# Shaping a nanobody against an HxlR-type helix-turn-helix protein

Our target was an HTH hxlR-type domain-containing protein: MMKKQLPHCDVELTVTLISDRWKILILRDLLTGTKRFGELKKSVSGISQKVLTAHLRSMEDDGLVNRKIYAQIPPRVEYSLTETGWSLKPVLDAMAQWGETYRCKVQNPL

Our starting binder was this nanobody: QVQLVESGGGLVQVGGSLRLSCVVSGSDFSSYRLGWYRQAPGKRREMVADITTLGTTYYAGSVKGRFTISRDNAKKTSYLQMNNVKPEDTGVYYCRLIGILSYWGQGTQVTVSS

This is the structural model for those sequences.
């Protein structure tokens, strides 16, 4: 699979990795622990199986998600965050806190 | 591990005052925006008051002028001072650390009697 060219701007790079609403929701859920495909499909409301598969593959290619297959019957497939994926948590927290400030200003103008 | 422990709830007469506390452990408290929320029976949980990392405060219209949120970063504690309480203030009050994951306390019951 062809590797995408990375932006020169560091902030643009970060945005490229996490800007999709589905990727943010998948990250949120994987921050709570290791998940199976069905668990993610249930918790990420409205996502199709095709879209979830594509996003997990993209996030694996970007080094954010691990996919682990256990040899058992039936086979068990688990998804978790890499160290790089976990290191995004402070960034996501800052985004959430900024977003709440913005929401409050819009809802309670001075 | 992040833990939030609320205290100060109970029975209060209409027009009275009550002070809620939320002690936080297991986090870099000063880096988090803090909120107080409440839930009355049969209603959804709603924001009551909110305080940023820099101390800027926001209030729901129904409590503005009566409630005061504050934070003490040295004690890792958030306070909600409730003055001139009304029957509609009855509910379970929750503190929250605001981030990509929601960290919530277990809640403390406030009951306003007439």
């Amino acid at each position: 699979m062809m590797k995408k060219q990375l932006p020169h701007c560091d902030v643009e790079l970060t945005v490229t990795l996490i800007s999709d609403r589905w990727k943010i929701l998948i990250l949120r859920d994987l921050l709570t622990g290791t998940k199976r495909f069905g668990e993610l499909k249930k918790s990420v409301s409205g996502i199709s199986q095709k879209v979830l598969t594509a996003h997990l593959r993209s996030m694996e290619d970007d080094g954010l998600v691990n996919r682990k297959i256990y040899a058992q019957i039936p086979p068990r497939v688990e998804y978790s965050l890499t160290e790089t994926g976990w290191s995004l948590k402070p960034v996501l927290d800052a985004m959430a806190q900024w977003g709440e400030t913005y929401r409050c200003k819009v809802q309670n103008p001075l | 591990q992040v833990q939030l422990v609320e205290s100060g709830g109970g029975l209060v007469q209409v027009g009275g005052s009550l002070r809620l506390s939320c002690v936080v452990s297991g986090s870099d408290f000063s880096s988090y925006r803090l909120g107080w929320y409440r839930q009355a029976p049969g209603k959804r949980r709603e924001m009551v008051a909110d305080i940023t990392t820099l101390g800027t405060t926001y209030y729901a219209g129904s409590v503005k002028g009566r409630f005061t949120i504050s934070r003490d970063n040295a004690k890792k504690t958030s306070y909600l001072q409730m003055n001139n309480v009304k029957p509609e203030d009855t509910g379970v009050y929750y503190c929250r650390l605001i981030g990509i994951l929601s960290y919530w306390g277990q809640g403390t019951q406030v009951t306003v009697s007439s």

The site was mostly helical, taking in the target's Ile24, Arg28, Leu31 and Thr32, a stretch from Lys89 to Lys105, and the loop from Asn108 to Leu110. Numbering runs sequentially along each chain, with no antibody scheme.

Every structure and verdict on binding here was predicted, and none was tested at the bench. Each mutant was built on the best design so far, the parent, and compared with it.

## 1. Tyr58Phe

We began in CDR2, removing the hydroxyl of Tyr58. The starting nanobody had no reliable pose, so we had no contacts to go on. The mutant performed about the same in silico and was just as hard to place. The parent stayed.

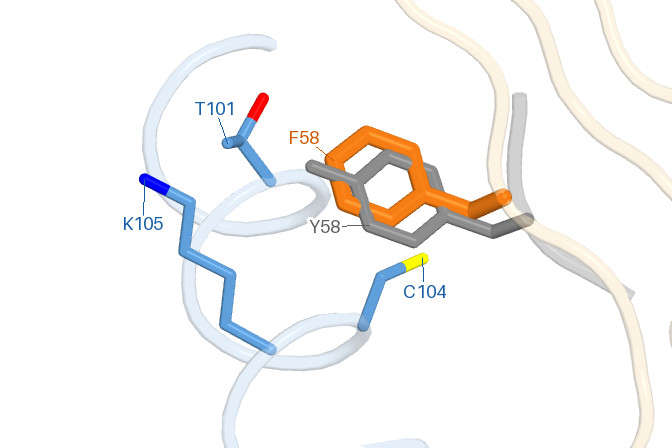
Tyr58Phe near the target's Thr101, Cys104 and Lys105, with the old side chain gray, the new one orange and target residues blue. Dashes in these pictures mark polar contacts in a single prediction; the text counts only contacts that most of the models share.

## 2. Ile98Val

Next, Ile98 in CDR3, also without assignable contacts, was shortened by one carbon. This mutant was expected to be a stronger binder and became the parent. A pose emerged, with Val98 resting against the target's Gln97 and Glu100. Perhaps the smaller side chain let the loop settle onto the helix.

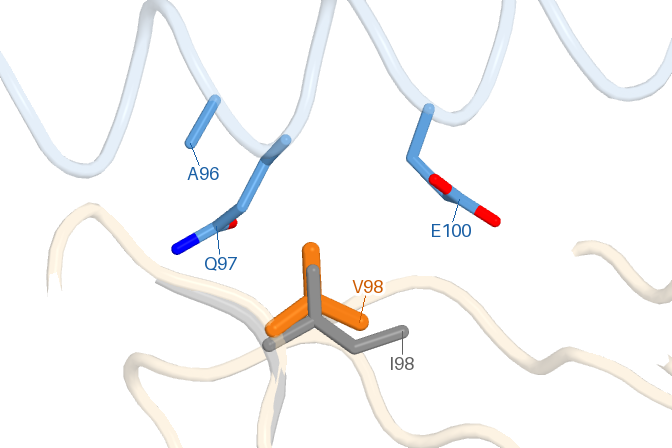
Ile98Val with the target's Ala96, Gln97 and Glu100.

## 3. Arg33Asn and Leu101Ile

In CDR1, Arg33 lay against the target's Gln97, Glu100 and Thr101, hydrogen-bonding to the threonine. In CDR3, Leu101 touched the target's Arg28 and Leu31. The double mutant outperformed the parent in silico by a wide margin, and we carried both substitutions forward.

Asn33 hydrogen-bonded to the target's Gln97, Glu100 and Thr101, while Ile101 met its Leu31 and Thr32. The binder's Asp50 gained contact with the target's Cys104, and Tyr58 with Lys105 and Leu110, although the binder's Tyr37 and Arg96 lost their bonds to Glu100. A short amide that both donates and accepts hydrogen bonds plausibly suited this polar patch, but we could not divide the credit.

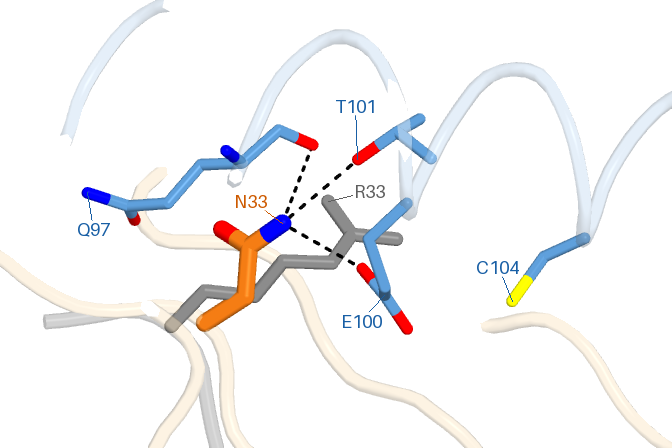
Arg33Asn with the target's Gln97, Glu100, Thr101 and Cys104.

## 4. Gly99Asp

Gly99 in CDR3 only grazed the target's Asp93 and Ala96. With aspartate there, the mutant was expected to be a much weaker binder. Asp99 formed a salt bridge with the target's Lys89 but sat close to its Asp93, and the repulsion probably outweighed the gain. The binder's Tyr58 also lost the target's Leu110.

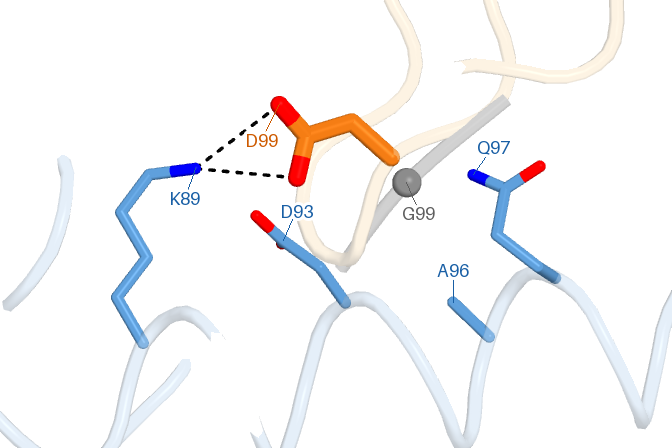
Gly99Asp among the target's Lys89, Asp93, Ala96 and Gln97.

## 5. Gly99Met

What about a long, uncharged side chain in place of that same glycine? It underperformed in silico. Met99 leaned on the target's Asp93, and the binder's Ile101 reached Arg28, but its Tyr32 and Asn33 each lost a hydrogen bond and Tyr58 slipped off the target's Thr101. Nonpolar bulk seemed a poor neighbor for the carboxylate.

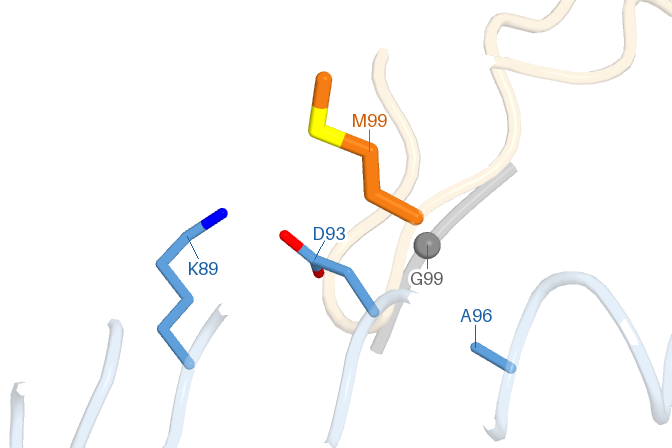
Gly99Met with the target's Lys89, Asp93 and Ala96.

## 6. Ser31Thr and Ile100Asp

Ser31 in CDR1 made a backbone hydrogen bond to the target's Gln97. Ile100 in CDR3 nestled against the target's Arg28, Leu31 and Leu92, with its backbone bonded to Asp93. This pair fell far below the parent in silico, leaving no credible pose. Putting a charge among leucines was the likelier culprit, though Thr31 was never tested alone.

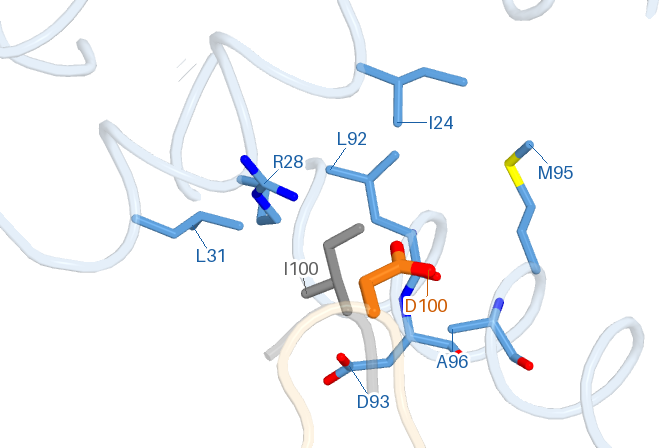
Ile100Asp laid onto the parent's pose, with the target's Ile24, Arg28, Leu31, Leu92, Asp93, Met95 and Ala96.

## 7. Gly99Ser

We returned to Gly99 and its faint contact with the target's Asp93 and Ala96. The serine mutant was expected to be a stronger binder, and it became the parent. Ser99 hydrogen-bonded to Asp93, apparently offering the carboxylate a partner with little added bulk. The gain came although the binder's Asn33 lost its bond to the target's Gln97 backbone, and Ile100 its contact with Leu31.

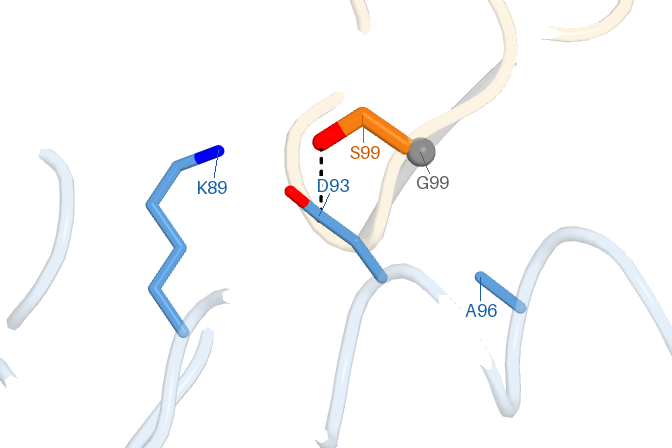
Gly99Ser with the target's Lys89, Asp93 and Ala96.

## 8. Ile100His

The binder's Ile100 now touched the target's Arg28 and Leu92 and kept its backbone bond to Asp93. Histidine here underperformed badly in silico, and the complex could no longer be placed with confidence. This substitution came alone, suggesting that the spot favored an aliphatic side chain over a polar ring.

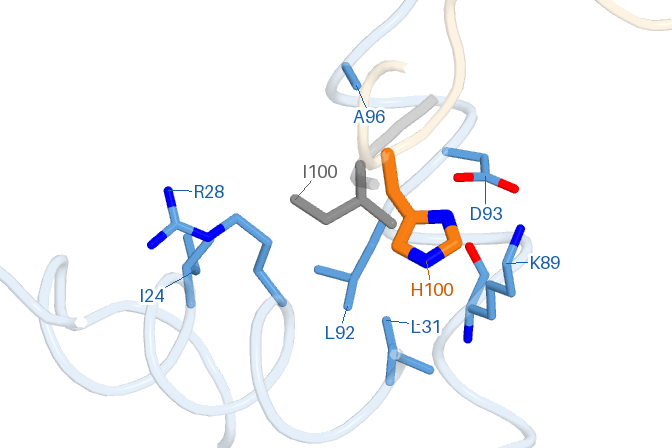
Ile100His laid onto the parent's pose, with the target's Ile24, Arg28, Leu31, Lys89, Leu92, Asp93 and Ala96.

## 9. Asn33Ser and Ser99Gly

The binder's Asn33 hydrogen-bonded to the target's Gln97, Glu100 and Thr101, and Ser99 to its Asp93. Shrinking both gave what was expected to be a weaker binder. Ser33 and Gly99 merely brushed the target, and the binder's Asp50 left Cys104. Small gains at the binder's Val98 and Ile100 apparently did not compensate. Since Ser99Gly undid an earlier improvement, the cost of Ser33 itself remained unclear.

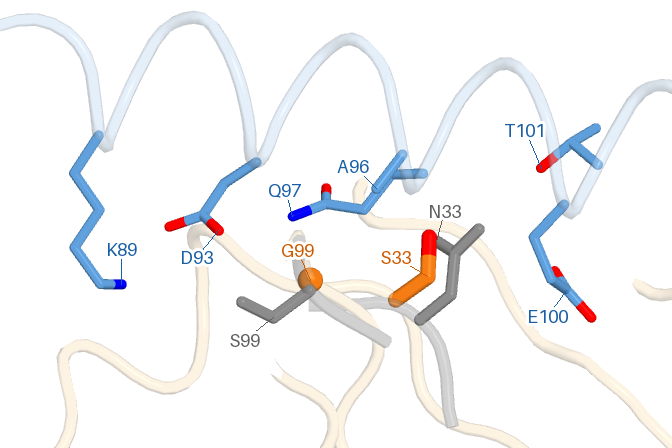
Asn33Ser and Ser99Gly with the target's Lys89, Asp93, Ala96, Gln97, Glu100 and Thr101.

## 10. Tyr32Phe

Tyr32 in CDR1 both lay against the target's Asp93 and hydrogen-bonded to it. Without its hydroxyl, the mutant roughly matched the parent in silico, so we kept tyrosine. Phe32 preserved the packing, while the hydrogen bond disappeared, as did contact between the binder's Ile101 and the target's Thr32. The hydroxyl seemed dispensable.

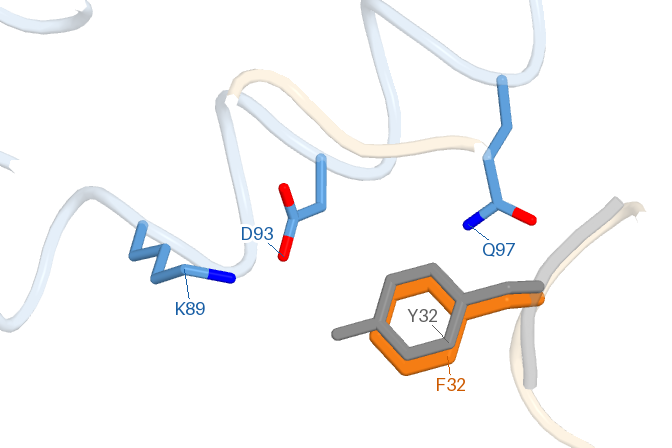
Tyr32Phe with the target's Lys89, Asp93 and Gln97.

## 11. Ser99Val

Here valine replaced the binder's Ser99, a hydrogen-bond partner of the target's Asp93. The result was expected to be a far weaker binder. Val99 pressed against Asp93 without bonding to it, and the binder's Tyr32 lost its bond there too. A branched, nonpolar group probably crowded the carboxylate, with less freedom to bend away than methionine had.

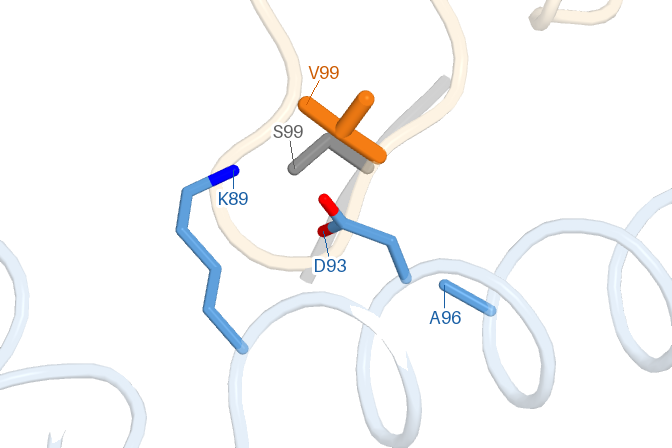
Ser99Val with the target's Lys89, Asp93 and Ala96.

## 12. Tyr58Ser

By now the binder's Tyr58 lay across the target's Cys104 and Lys105. Serine in its place underperformed in silico. Ser58 scarcely reached Cys104, so the ring had probably supplied useful packing surface.

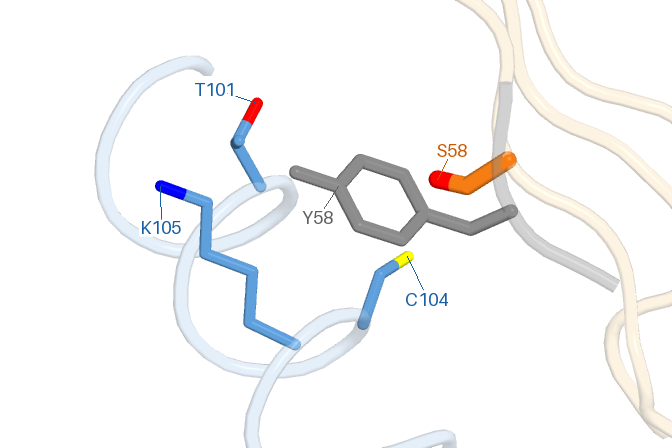
Tyr58Ser with the target's Thr101, Cys104 and Lys105.

## 13. Asn33Leu and Val98Trp

These binder positions shared neighbors: Asn33 bonded to the target's Gln97, Glu100 and Thr101, while Val98 touched Gln97 and Glu100. The mutant was expected to be a much weaker binder and had no dependable pose. Leucine lacked the amide's hydrogen bonds, and tryptophan may have been too large; either could have been responsible.

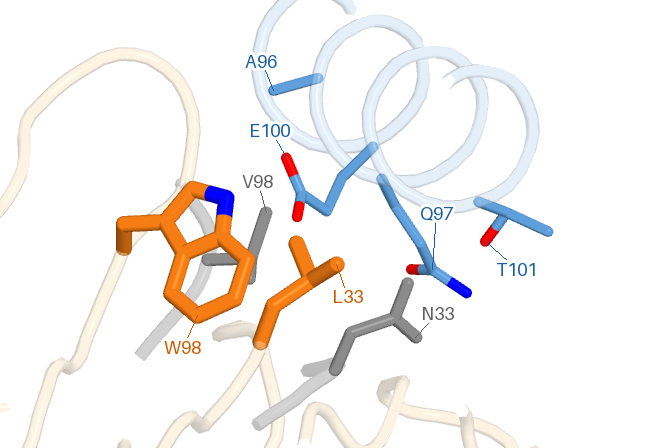
Asn33Leu and Val98Trp with the target's Ala96, Gln97, Glu100 and Thr101.

## 14. Tyr59Leu and Ile100Tyr

Tyr59 in CDR2 only skimmed the target's Asn108, whereas the binder's Ile100 sat against its Arg28 and Leu92 and bonded to Asp93 through the backbone. In silico, this pair underperformed severely, with no trustworthy pose. A poorly fitting ring at position 100 would echo the histidine result, though Leu59 may have contributed.

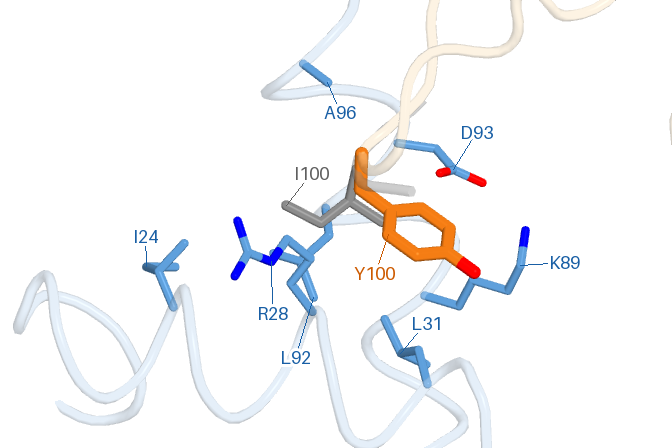
Ile100Tyr with the target's Ile24, Arg28, Leu31, Lys89, Leu92, Asp93 and Ala96.

## 15. Asp50Glu and Tyr103Asp

Asp50 in CDR2 touched the target's Cys104 and sat near the like charge of Glu100. Tyr103 in CDR3 hardly reached the target's Lys89. Together, the substitutions were expected to make a weaker binder.

Glu50 gained a hydrogen bond to the target's Thr101 but now lay directly against Glu100, and Asp103 found no stable partner. The binder's Ile100 regained the target's Leu31, while Ser99 lost its bond to Asp93. Extra negative charge near an acidic helix face may have hurt, but neither substitution was isolated.

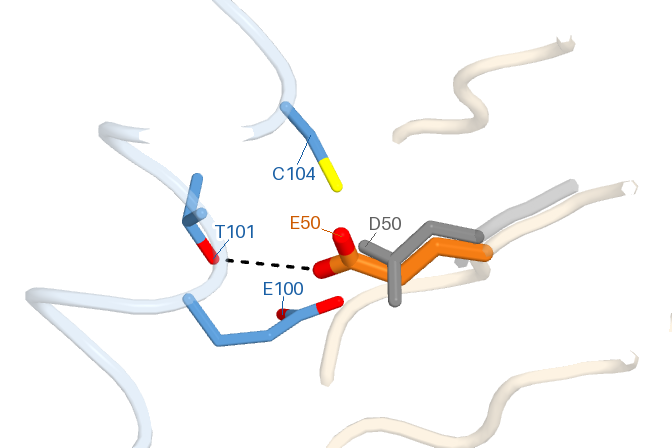
Asp50Glu with the target's Glu100, Thr101 and Cys104.

## 16. Val98Asn

The binder's Val98, resting on the target's Gln97 and Glu100, became a polar residue of similar size. The mutant underperformed heavily in silico. Yet Asn98 kept that packing and hydrogen-bonded to the target's Glu100 and Ala96 backbone. The binder's Arg96 even regained its salt bridge to Glu100, although its framework Met47 lost Cys104. The contacts did not explain so large a drop; burying an amide may have cost more than its bonds repaid.

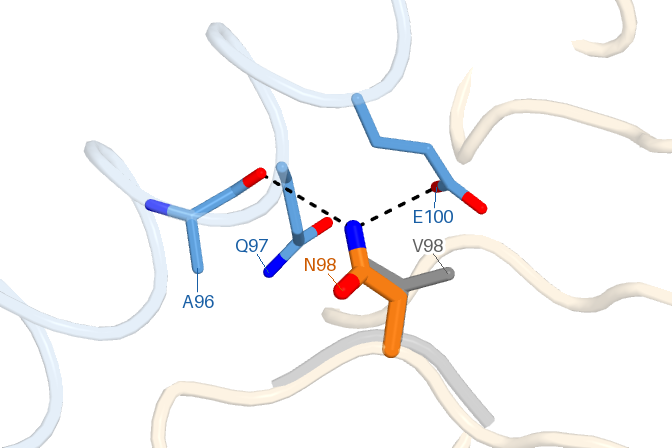
Val98Asn with the target's Ala96, Gln97 and Glu100.

## What this target wanted

The best design was mutant 7, carrying Arg33Asn, Ile98Val, Gly99Ser and Leu101Ile: QVQLVESGGGLVQVGGSLRLSCVVSGSDFSSYNLGWYRQAPGKRREMVADITTLGTTYYAGSVKGRFTISRDNAKKTSYLQMNNVKPEDTGVYYCRLVSIISYWGQGTQVTVSS

It far outperformed the starting nanobody in silico, though its predicted interface was only moderately confident.

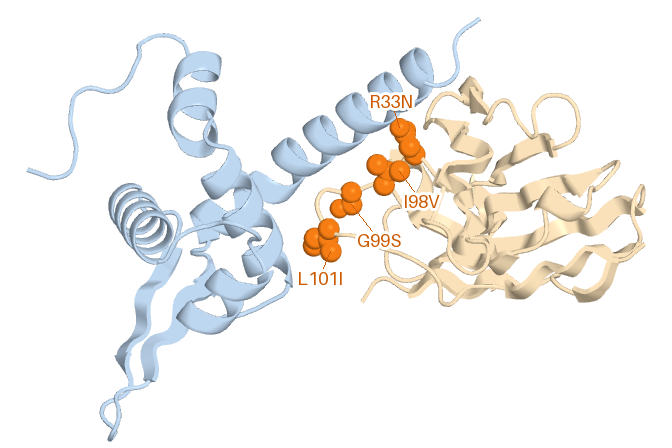
The final complex, with the target pale blue, the binder pale orange and side chains that differ from the start as orange spheres.

CDR3 carried much of the interface. The predictions favored compact, nonpolar valine at binder position 98 against the target's Gln97 and Glu100, and a small hydrogen-bond donor, serine, at 99 facing Asp93. They favored isoleucine at 100 against the target's Arg28 and Leu92, while Ile101, introduced together with Asn33, covered Leu31 and Thr32.

In CDR1, the favored design bonded to the target's Gln97, Glu100 and Thr101 through Asn33, helped by the backbone of Ser31, and either tyrosine or phenylalanine served at 32. Farther along, the binder's Met47, Asp50 and Tyr58 covered the target's Cys104, with a ring preferred over serine at 58.

The predictions disfavored negative charge or nonpolar bulk at binder position 99, an amide at 98, and every replacement tried at 100. New hydrogen bonds and salt bridges did not guarantee better predicted binding; the size of a side chain and its neighbors seemed to matter just as much.